# Designing a Nanobody Against a DUF7683 Domain: One Mutant at a Time

The target is a DUF7683 domain-containing protein from an uncultured Campylobacterales bacterium, and the chain shown may be only one domain of it. The binder is a nanobody of 118 residues.

Target sequence: MIERYIDLFYKDDEKYNDLIVKQVKLPEVSTKELLEIFNTDDDDPDIIFVYKITVDQILEFKKHIDIDIDIDIDIDIYEYFLSCSSTE

Starting binder sequence: QVQLVESGGGLVQAGGSLRLSCAASGSIFGRNMMGWYRQAPGKERELVAAIYIIIGLTYYADSVKGRFTISRDNAKNTVYLQMNSLKPEDTAVYYCAAFDAEYNKLYWGQGTQVTVSS

Modelled complex:
């Protein structure tokens, strides 16, 4: 089972680059739905890698998924990454 | 220019263990994904295990869960794959890979042969 997240890091924070600000768990979503929105590598068909994503992609994802996710949008403060983990 | 150097492959009997190492050079070790692919003759390359370097999130293919462990040593810019309870079907060339999430760029090592005899 793969759980998916949007990770927030502070922009321009060299001292805290290893410190995640928040990890927002996404609702269950198919790989096909993710491929419609996010640019991924062809060598990563299951979208396992960590990808830097844009606010436009987050907004498109929120529109595509009929569940409101609480994510703080501020391009001057945050950078956003799509990530996952495997579960048992 | 990013370079990945694998080590630790070899010949081992079924049930044995090996530890692979992948040392990274250059500036890709921060907010990046590192991991291991493998490819057996006549088969497609598959992602075996990966680690999100900054926060330590891990991924394992179902075929290796509970047997393989990926880990990192950020001081050495090195990722390890501990492979336990090895099976003949684990025989493959294992490639270290690093994915730079900032530029969506995938880098490959040259590969190391792992052979598991029955």
């Amino acid at each position: 089972m793969i759980e998916r997240y949007i990770d927030l890091f502070y922009k321009d924070d060299e001292k805290y680059n290893d410190l995640i600000v928040k990890q927002v768990k996404l609702p269950e979503v198919s790989t096909k739905e993710l491929l419609e929105i996010f640019n991924t590598d062809d060598d990563d068909p299951d979208i396992i890698f960590v990808y830097k994503i844009t606010v436009d992609q987050i907004l498109e994802f929120k529109k595509h998924i009929d569940i409101d996710i609480d994510i703080d949008i501020d391009i001057d403060i945050y950078e956003y990454f799509l990530s996952c983990s495997s579960t048992e | 220019q990013v370079q990945l150097v694998e080590s630790g492959g070899g010949l081992v009997q079924a049930g044995g263990s090996l530890r692979l190492s992948c040392a990274a050079s250059g500036s890709i070790f921060g907010r990046n994904m590192m991991g291991w692919y493998r490819q057996a003759p006549g088969k497609e390359r598959e992602l075996v295990a990966a680690i999100y370097i900054i926060i330590g999130l891990t991924y394992y293919a179902d075929s290796v869960k509970g047997r393989f462990t990926i880990s990192r040593d950020n001081a050495k810019n090195t990722v390890y794959l501990q492979m336990n309870s090895l099976k003949p079907e684990d025989t493959a060339v294992y490639y270290c890979a690093a994915f730079d999430a900032e530029y969506n760029k995938l880098y490959w090592g040259q590969g190391t042969q792992v052979t598991v005899s029955s």

Residues are numbered sequentially along each chain, so antibody numbering schemes do not apply. Structures and outcomes alike are computed, not measured: each effect we report rests on how a structure prediction model scores the interface.

The site on the target combines a hydrophobic surface (Phe9, Ile48, Phe49, Val50, Tyr51, Phe81) with many acidic residues, among them Asp7, Asp18, Asp41, Asp43 and Glu79. In the starting design, Arg31 in CDR1 pairs with the target's Glu79, CDR2 lies along Phe9 and the strand around Ser83 to Ser86, and CDR3 covers Phe49 to Lys52.

## 1. Arg31→Asp, Leu106→Ile

Scoring of this double mutant against the target is predicted to place it below the best design so far, here the starting design. Arg31 (CDR1) packs against the target's Phe9 and Phe81, hydrogen-bonds to the backbone of Tyr10 and forms a salt bridge with Glu79. Leu106 (CDR3) packs on the target's Asp43 and Phe49. The model does not place the mutant reliably, so its new contacts are unknown. Asp31 would bring negative charge towards Glu79, a likely handicap, but the two mutations are not separated.

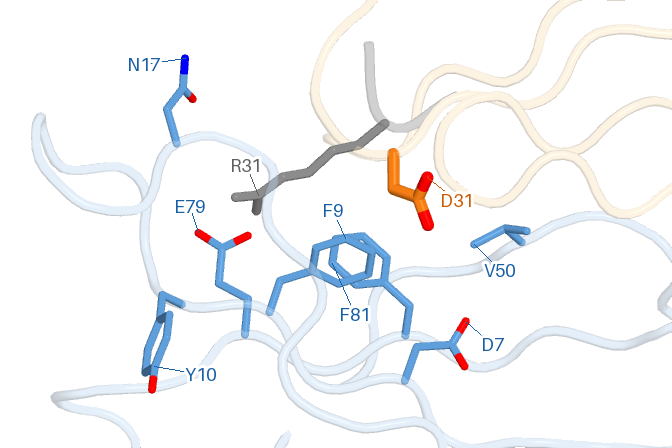
Arg31→Asp near the target's Phe9, Tyr10, Glu79 and Phe81, with the old side chain in gray, the new one in orange and the target's residues in blue. Throughout, dashed lines are the polar contacts of just the one model drawn; the text goes by what most predictions agree on, which may be fewer bonds.

## 2. Arg31→Glu, Tyr52→Lys, Tyr59→Lys, Leu106→Phe

Affinity of the binder for the target, with the best design so far as reference, is predicted to decrease greatly in this mutant. Arg31 and Leu106 start from the contacts just described. In CDR2, Tyr52 packs on the target's Phe9, Val50 and Ser83, and Tyr59 on its Ile48 and Ser86. Again no trustworthy pose emerges. A plausible inference is that Glu31 repels Glu79, while the two lysines replace aromatic rings that cover hydrophobic surface. The share of each mutation remains unknown.

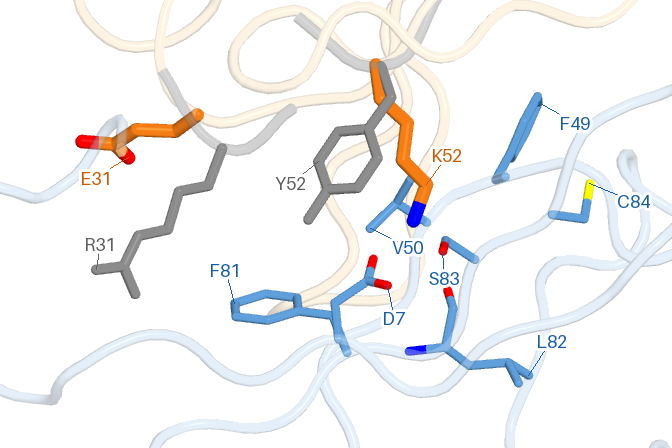
Arg31→Glu and Tyr52→Lys, the mutant laid onto the earlier design's pose, near the target's Asp7, Val50, Phe81 and Ser83.

## 3. Ile54→Ala, Thr58→Ile

Binding of this double mutant is predicted to worsen. Both residues sit in CDR2. Ile54 packs on the target's Phe9 and Asp18, while Thr58 and the target's Ser86 are hydrogen-bonded backbone to backbone. The mutant's interface is not predicted with confidence. Alanine is smaller than isoleucine and probably covers less of Phe9, but Thr58→Ile could equally contribute.

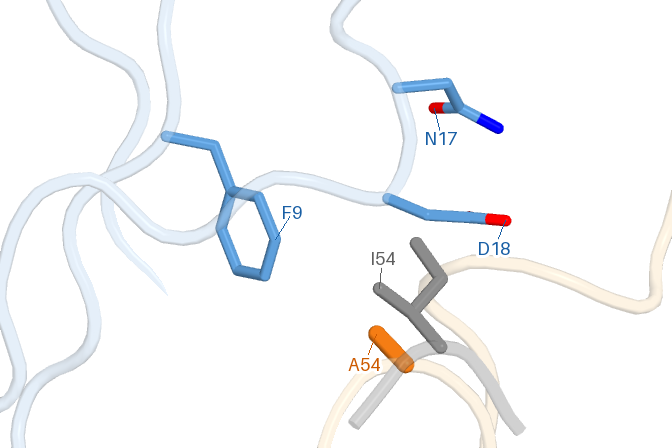
Ile54→Ala near the target's Phe9, Asn17 and Asp18.

## 4. Tyr59→Phe

Scoring of this single mutant against the target is predicted to place it below the best design so far. Tyr59 (CDR2) packs on the target's Ile48 and Ser86. Phenylalanine keeps the aromatic ring and removes only the hydroxyl, so the hydroxyl appears to matter. The contacts do not show how: none of those listed for Tyr59 is a hydrogen bond, and the mutant's own pose is unreliable.

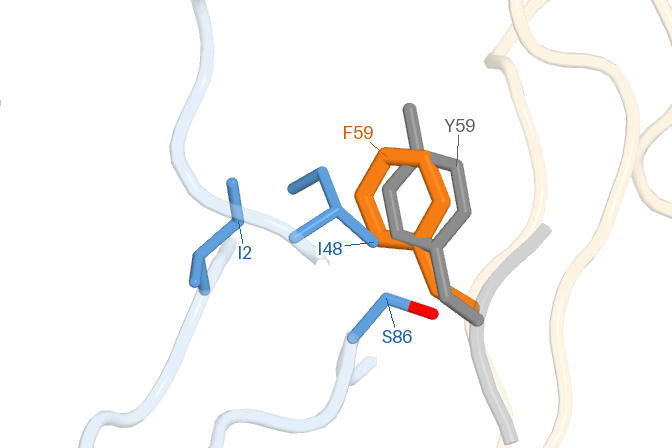
Tyr59→Phe near the target's Ile2, Ile48 and Ser86.

## 5. Met33→Tyr, Leu57→Phe, Thr58→Tyr, Ala101→Trp

Affinity of this mutant for the target, measured against the best design so far, is predicted to decrease greatly. Met33 (CDR1) packs on the target's Ile48 and Phe49; Leu57 (CDR2) packs on its Tyr5 and Ser85; Thr58 makes its backbone pairing with Ser86. Ala101 (CDR3) packs on Val50, Tyr51 and Phe81 and pairs backbone to backbone with the target's Lys52. All four positions receive bulkier aromatic side chains, and crowding is a reasonable guess. The model offers no dependable pose to test it.

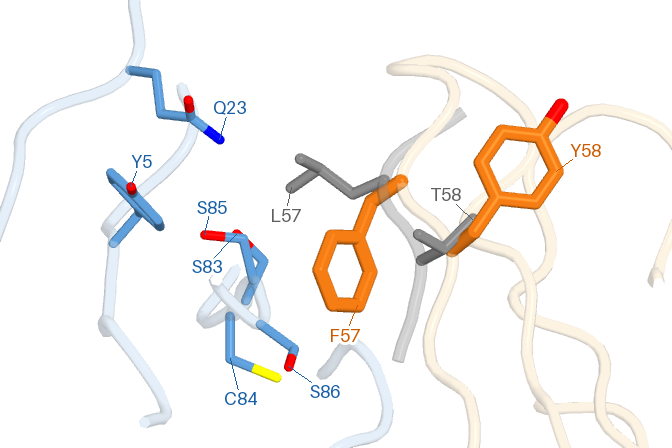
Leu57→Phe and Thr58→Tyr near the target's Tyr5, Ser85 and Ser86.

## 6. Ala101→Pro

Binding of this single mutant is predicted to improve greatly, and it becomes the best design so far. Pro101 keeps Ala101's packing on the target's Val50, Tyr51 and Phe81. The backbone hydrogen bond with the target's Lys52 is no longer seen, and the neighboring Glu102 stops packing on that lysine. The contacts therefore do not explain the gain. Proline does restrict the backbone, so a stiffer CDR3 loop is one possibility.

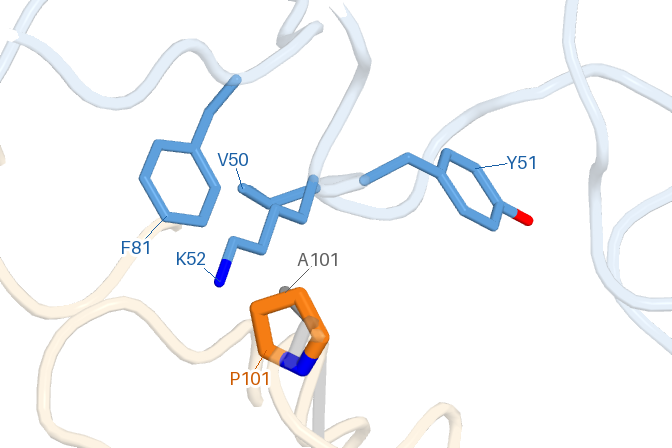
Ala101→Pro near the target's Val50, Tyr51, Lys52 and Phe81.

## 7. Leu57→Asn

Scoring of this mutant against the target is predicted to place it below the best design so far, which stays the Pro101 design. Leu57 packs on the target's Tyr5 and Ser85; Asn57 keeps only Ser85. Nearby, Tyr60 loses its backbone hydrogen bond to Ser86, and Lys65 its hydrogen bond to the backbone of Thr87, although Glu102 packs on Lys52 again. Asparagine is polar, so the lost hydrophobic contact with Tyr5 probably costs something.

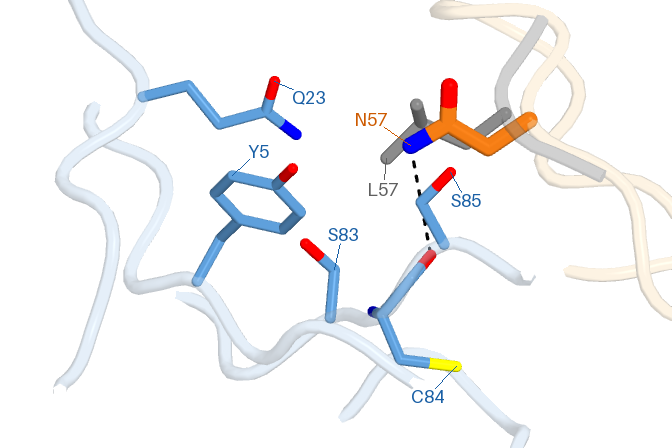
Leu57→Asn near the target's Tyr5, Gln23, Cys84 and Ser85.

## 8. Met33→Thr, Leu57→Asn

Affinity of this double mutant for the target, relative to the best design so far, is predicted to increase. Both mutations are carried forward with Pro101. Met33 packs on the target's Ile48, Phe49 and Val50; Thr33 keeps Phe49 and adds a hydrogen bond to the backbone of Val50. Asn57 again touches only Ser85, while Tyr52 now packs on Asp7. Since Asn57 alone falls short, Thr33 seems to make the difference in this setting, perhaps through its polar hydroxyl. Met33→Thr on its own is not tested.

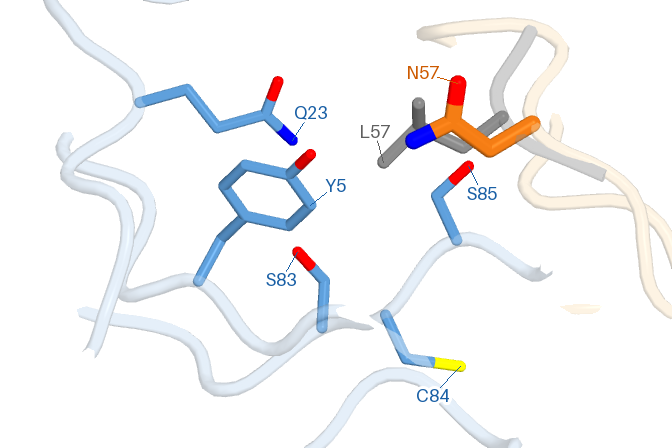
Leu57→Asn, in the mutant that also carries Met33→Thr, near the target's Tyr5, Cys84 and Ser85.

## 9. Phe29→His, Gly30→Asn, Arg31→Leu, Thr33→Ala

Binding of this CDR1 mutant is predicted to worsen. Positions 29 and 30 have no steady target contact before or after. Leu31 loses everything Arg31 holds: the packing on the target's Phe9 and Phe81 and the salt bridge with Glu79. Ala33 still packs on Phe49 but drops the hydrogen bond to the Val50 backbone, which the binder's Asn32 now supplies. Losing the positive charge beside Glu79 is the likeliest cost, though four mutations arrive together.

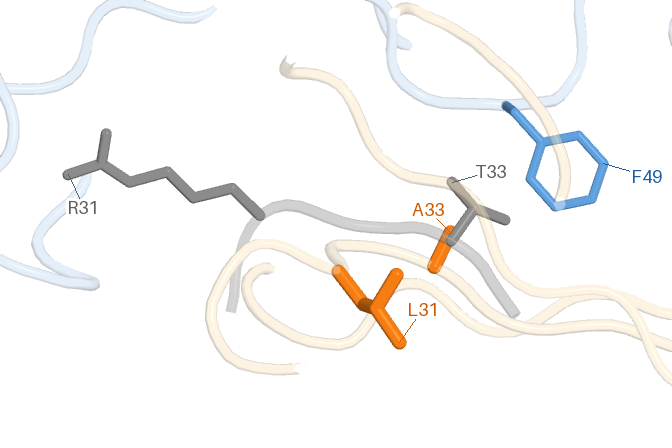
Arg31→Leu and Thr33→Ala near the target's Phe49, with the old binder laid onto the new pose.

## 10. Ala50→Leu, Ile55→Arg

Scoring of this CDR2 double mutant against the target is predicted to place it below the best design so far. Its new side chains gain contacts: Leu50 packs on the target's Ile48 and Phe49, which Ala50 hardly reaches, and Arg55 keeps Ile55's packing on Ile20 and adds a hydrogen bond to Gln23. Meanwhile Tyr37 loses Phe49, Leu47 loses Ile48, and Thr58 loses its backbone pairing with Ser86. Perhaps the larger Leu50 displaces its neighbors.

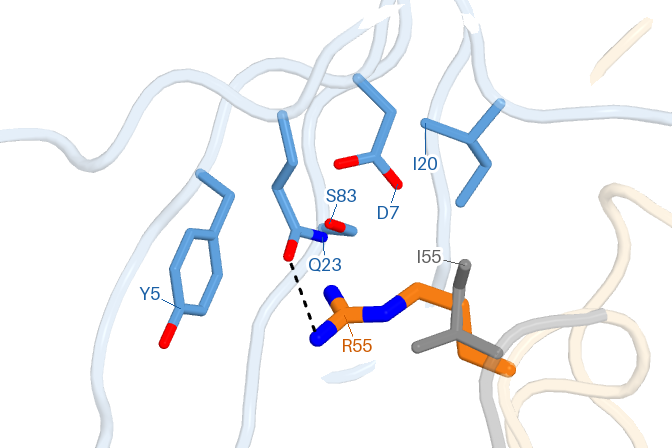
Ile55→Arg near the target's Tyr5, Asp7, Ile20 and Gln23.

## 11. Phe99→Ala

Affinity of this single mutant for the target, with the best design so far as reference, is predicted to be maintained. The mutation is not carried forward. Phe99 (CDR3) packs on the target's Asp41, Phe49 and Tyr51, whereas Ala99 only grazes Phe49 and Val50. Leu47 and Ala97 of the binder now pack on Phe49, and Arg31 hydrogen-bonds to the Tyr10 backbone, which may offset the smaller side chain. A large ring at 99 looks dispensable.

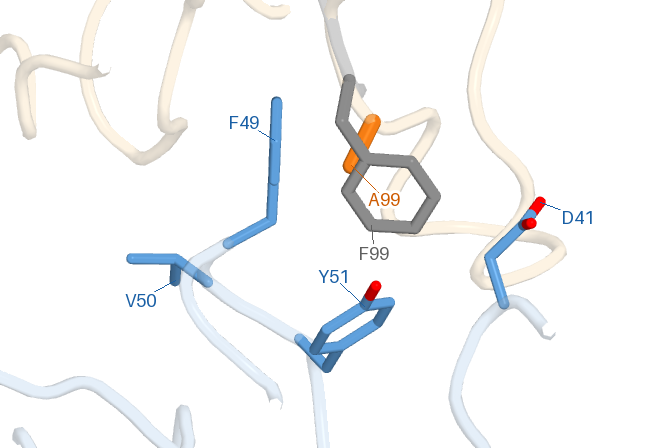
Phe99→Ala near the target's Asp41, Phe49, Val50 and Tyr51.

## 12. Gly30→His, Ile54→Leu

Binding of this double mutant is predicted to hold at about the same level, and the best design so far stays unchanged. His30 reaches the target's Asp18 with a hydrogen bond and packing, where Gly30 has no steady contact. Leu54 keeps Ile54's packing on Phe9 and Asp18. Against this, Tyr52 stops packing on Asp7 and Ile55 on Ile20. Gains and losses may simply balance.

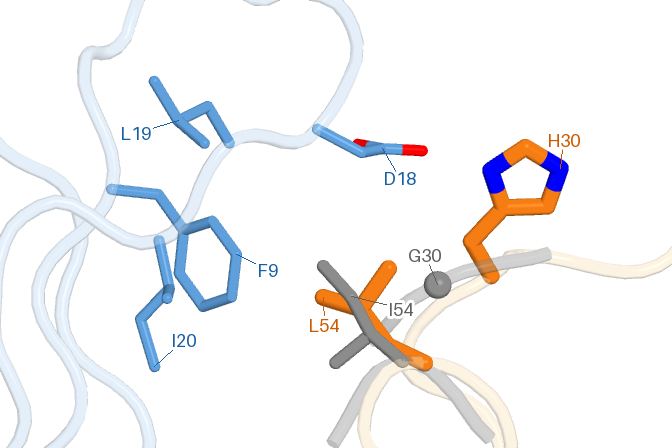
Gly30→His and Ile54→Leu near the target's Phe9, Asp18 and Ile20.

## 13. Gly30→Ser, Thr33→Met, Ile53→Ser, Asn57→Ser

Scoring of this mutant against the target is predicted to place it below the best design so far. Ser30 gains a hydrogen bond to the target's Asp18, position 53 touches nothing steadily in either version, and Ser57 keeps the packing on Ser85. Met33 packs on Ile48 and Phe49 but cannot replace Thr33's hydrogen bond to the Val50 backbone, since its side chain has no hydroxyl. That loss is a likely contributor, though not an isolated one.

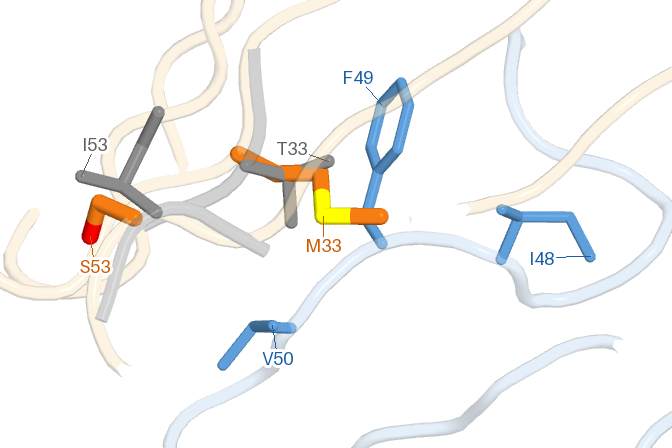
Thr33→Met and Ile53→Ser near the target's Ile48, Phe49 and Val50.

## 14. Tyr52→Phe, Ile55→Thr, Pro101→Ser, Leu106→Phe

Affinity of this mutant for the target, compared with the best design so far, is predicted to decrease. Tyr52 hydrogen-bonds to the target's Asp7 and packs on Asp7, Val50 and Ser83; Phe52 keeps only Val50. Thr55 merely brushes Ile20 and Gln23. Ser101 trades Tyr51 for Val50 while holding Phe81. Phe106 spreads over Asp41, Asp43, Asp44 and Phe49, more than Leu106 touches, yet this does not rescue the mutant. Without a hydroxyl, Phe52 cannot bond to Asp7, which probably hurts.

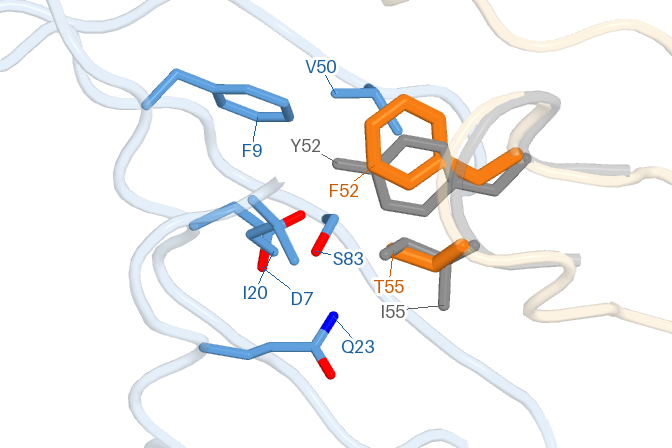
Tyr52→Phe and Ile55→Thr near the target's Asp7, Ile20, Val50 and Ser83.

## 15. Asn32→Ser, Ile54→Pro, Phe99→Gly, Glu102→Tyr

Binding of this mutant is predicted to improve, and all four mutations are carried forward. Glu102 forms a salt bridge with the target's Lys52 but sits close to Glu79, a like charge. Tyr102 packs on Lys52, Glu79 and Phe81 and hydrogen-bonds to Glu79. Pro54 keeps Phe9 and exchanges Asp18 for Ile20; Ser32 and Gly99 only skim Val50 and Phe49. Asn57 and Thr58 lose their listed contacts. Relief of the charge clash at 102 is an attractive explanation, but the four mutations are not separated.

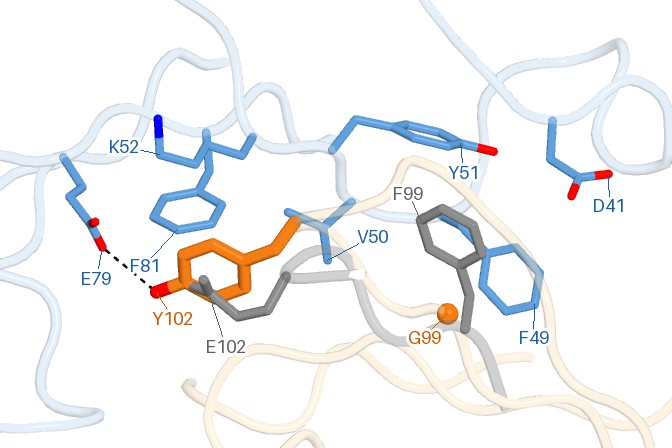
Phe99→Gly and Glu102→Tyr near the target's Phe49, Lys52, Glu79 and Phe81.

## 16. Gly30→Ser, Thr33→Met, Tyr102→Glu, Leu106→Phe

Scoring of this mutant against the target is predicted to place it far below the best design so far. Ser30 again finds the target's Asp18, and Met33 packs on Ile48, Phe49 and Val50 without Thr33's hydrogen bond. Glu102 regains the salt bridge with Lys52 but returns negative charge to Glu79's side, a probable penalty. Phe106 packs on Asp41, Asp44 and Phe49, but the backbone hydrogen bond from position 106 to Asp41 is gone. Asn104 also loses its contacts with Asn39.

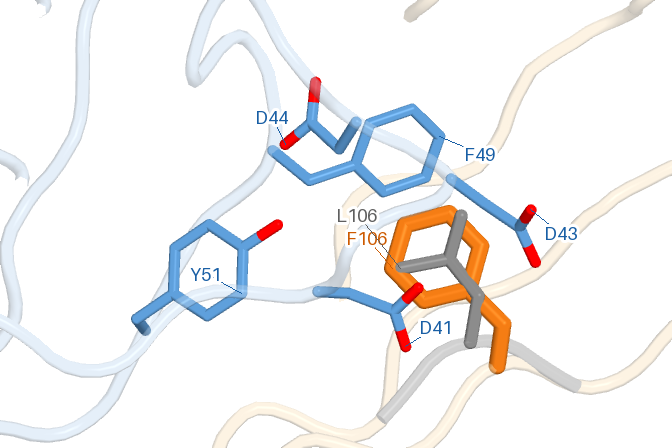
Leu106→Phe, in the mutant with Tyr102→Glu, near the target's Asp41, Asp44 and Phe49.

## 17. Arg31→Leu, Ser32→Arg, Ile55→Tyr, Leu106→Phe

Affinity of this mutant for the target, against the best design so far, is predicted to decrease greatly. Arg31 now bridges both Asp18 and Glu79 of the target, packs on Phe9, Asp18 and Phe81, and hydrogen-bonds to the Tyr10 backbone; Leu31 has no steady contact. Arg32 recovers a salt bridge with Asp18 but not with Glu79, so moving the charge by one position seems a poor substitute. Tyr55 packs on Ile20, and Phe106 touches more residues than Leu106 but loses the backbone bond to Asp41.

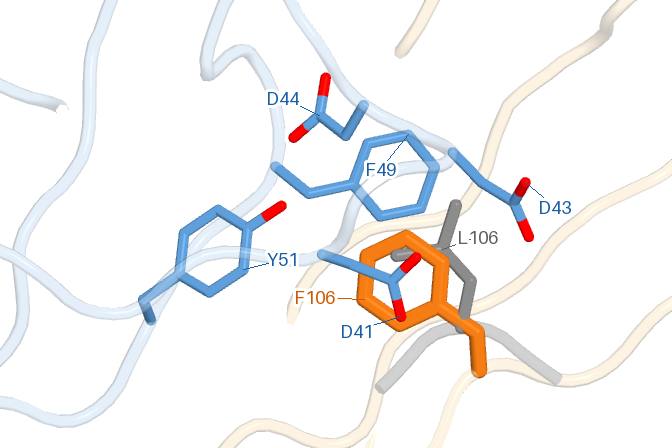
Leu106→Phe, in the mutant with Arg31→Leu, near the target's Asp41, Asp44, Phe49 and Tyr51.

## 18. Ser32→Thr, Thr33→Ser, Tyr52→Phe, Pro54→His

Binding of this mutant is predicted to worsen greatly. Thr32 and Ser33 reproduce the contacts of the residues they replace. Phe52 loses the hydrogen bond to the target's Asp7 but gains packing on Phe9. His54 keeps Phe9, gives up Ile20, and adds packing on Asp18 with a hydrogen bond to its backbone. Asn57 and Thr58 even recover contacts. The lost bond to Asp7 fits the direction, but the contacts do not account for so large a drop.

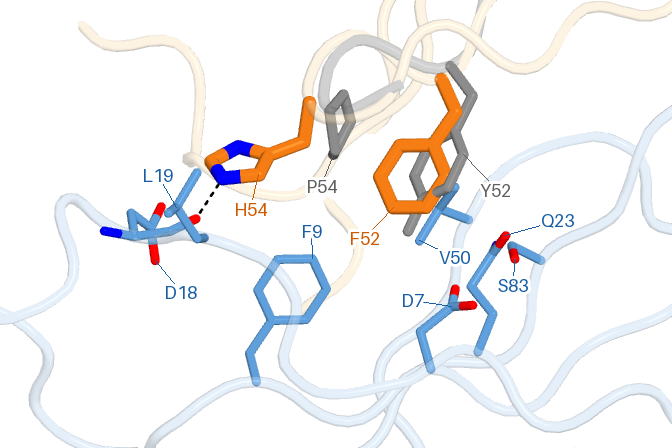
Tyr52→Phe and Pro54→His near the target's Asp7, Phe9, Asp18 and Val50.

## The best design overall

The best design overall is the mutant from trial 15. It differs from the start by Asn32→Ser, Met33→Thr, Ile54→Pro, Leu57→Asn, Phe99→Gly, Ala101→Pro and Glu102→Tyr, and is predicted to bind far better than the start. Whether it really binds is unknown.

Final binder sequence: QVQLVESGGGLVQAGGSLRLSCAASGSIFGRSTMGWYRQAPGKERELVAAIYIPIGNTYYADSVKGRFTISRDNAKNTVYLQMNSLKPEDTAVYYCAAGDPYYNKLYWGQGTQVTVSS

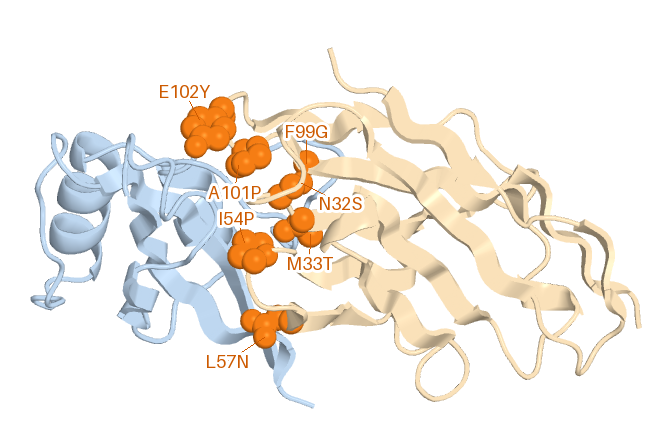
The whole final complex, target in pale blue and binder in pale orange, with the side chains that differ from the start as orange spheres.

## What this target wants from a binder

The predictions favor a positive charge at position 31, facing the target's Asp18 and Glu79. Asp, Glu and Leu there all appear in mutants that score worse, though always in company. Position 102 lies by the same Glu79, and a tyrosine that can both pack and hydrogen-bond looks better than an acid.

Around the target's Phe49 and Val50, the predictions favor a small hydroxyl side chain at 33, with threonine the best supported. Proline at 101 has the clearest support, because it is tested alone. Leucine at 106 is the safer choice: phenylalanine often touches more of the target, yet every mutant carrying it scores worse, never in isolation.

In CDR2, tyrosine suits positions 52 and 59. The case at 59 comes from a single mutation; at 52 it rests on combinations and on the bond to Asp7. Position 54 accepts isoleucine, leucine or proline against Phe9, while alanine and histidine appear only in weaker mutants. Asparagine at 57 pays off only alongside Thr33, and position 99 needs no large ring.

What to avoid, then, is negative charge near Glu79, loss of the tyrosine hydroxyls, and bulky aromatics crowded into several positions at once. Nor should we simply count contacts: several mutants gain them and are still predicted to bind less well.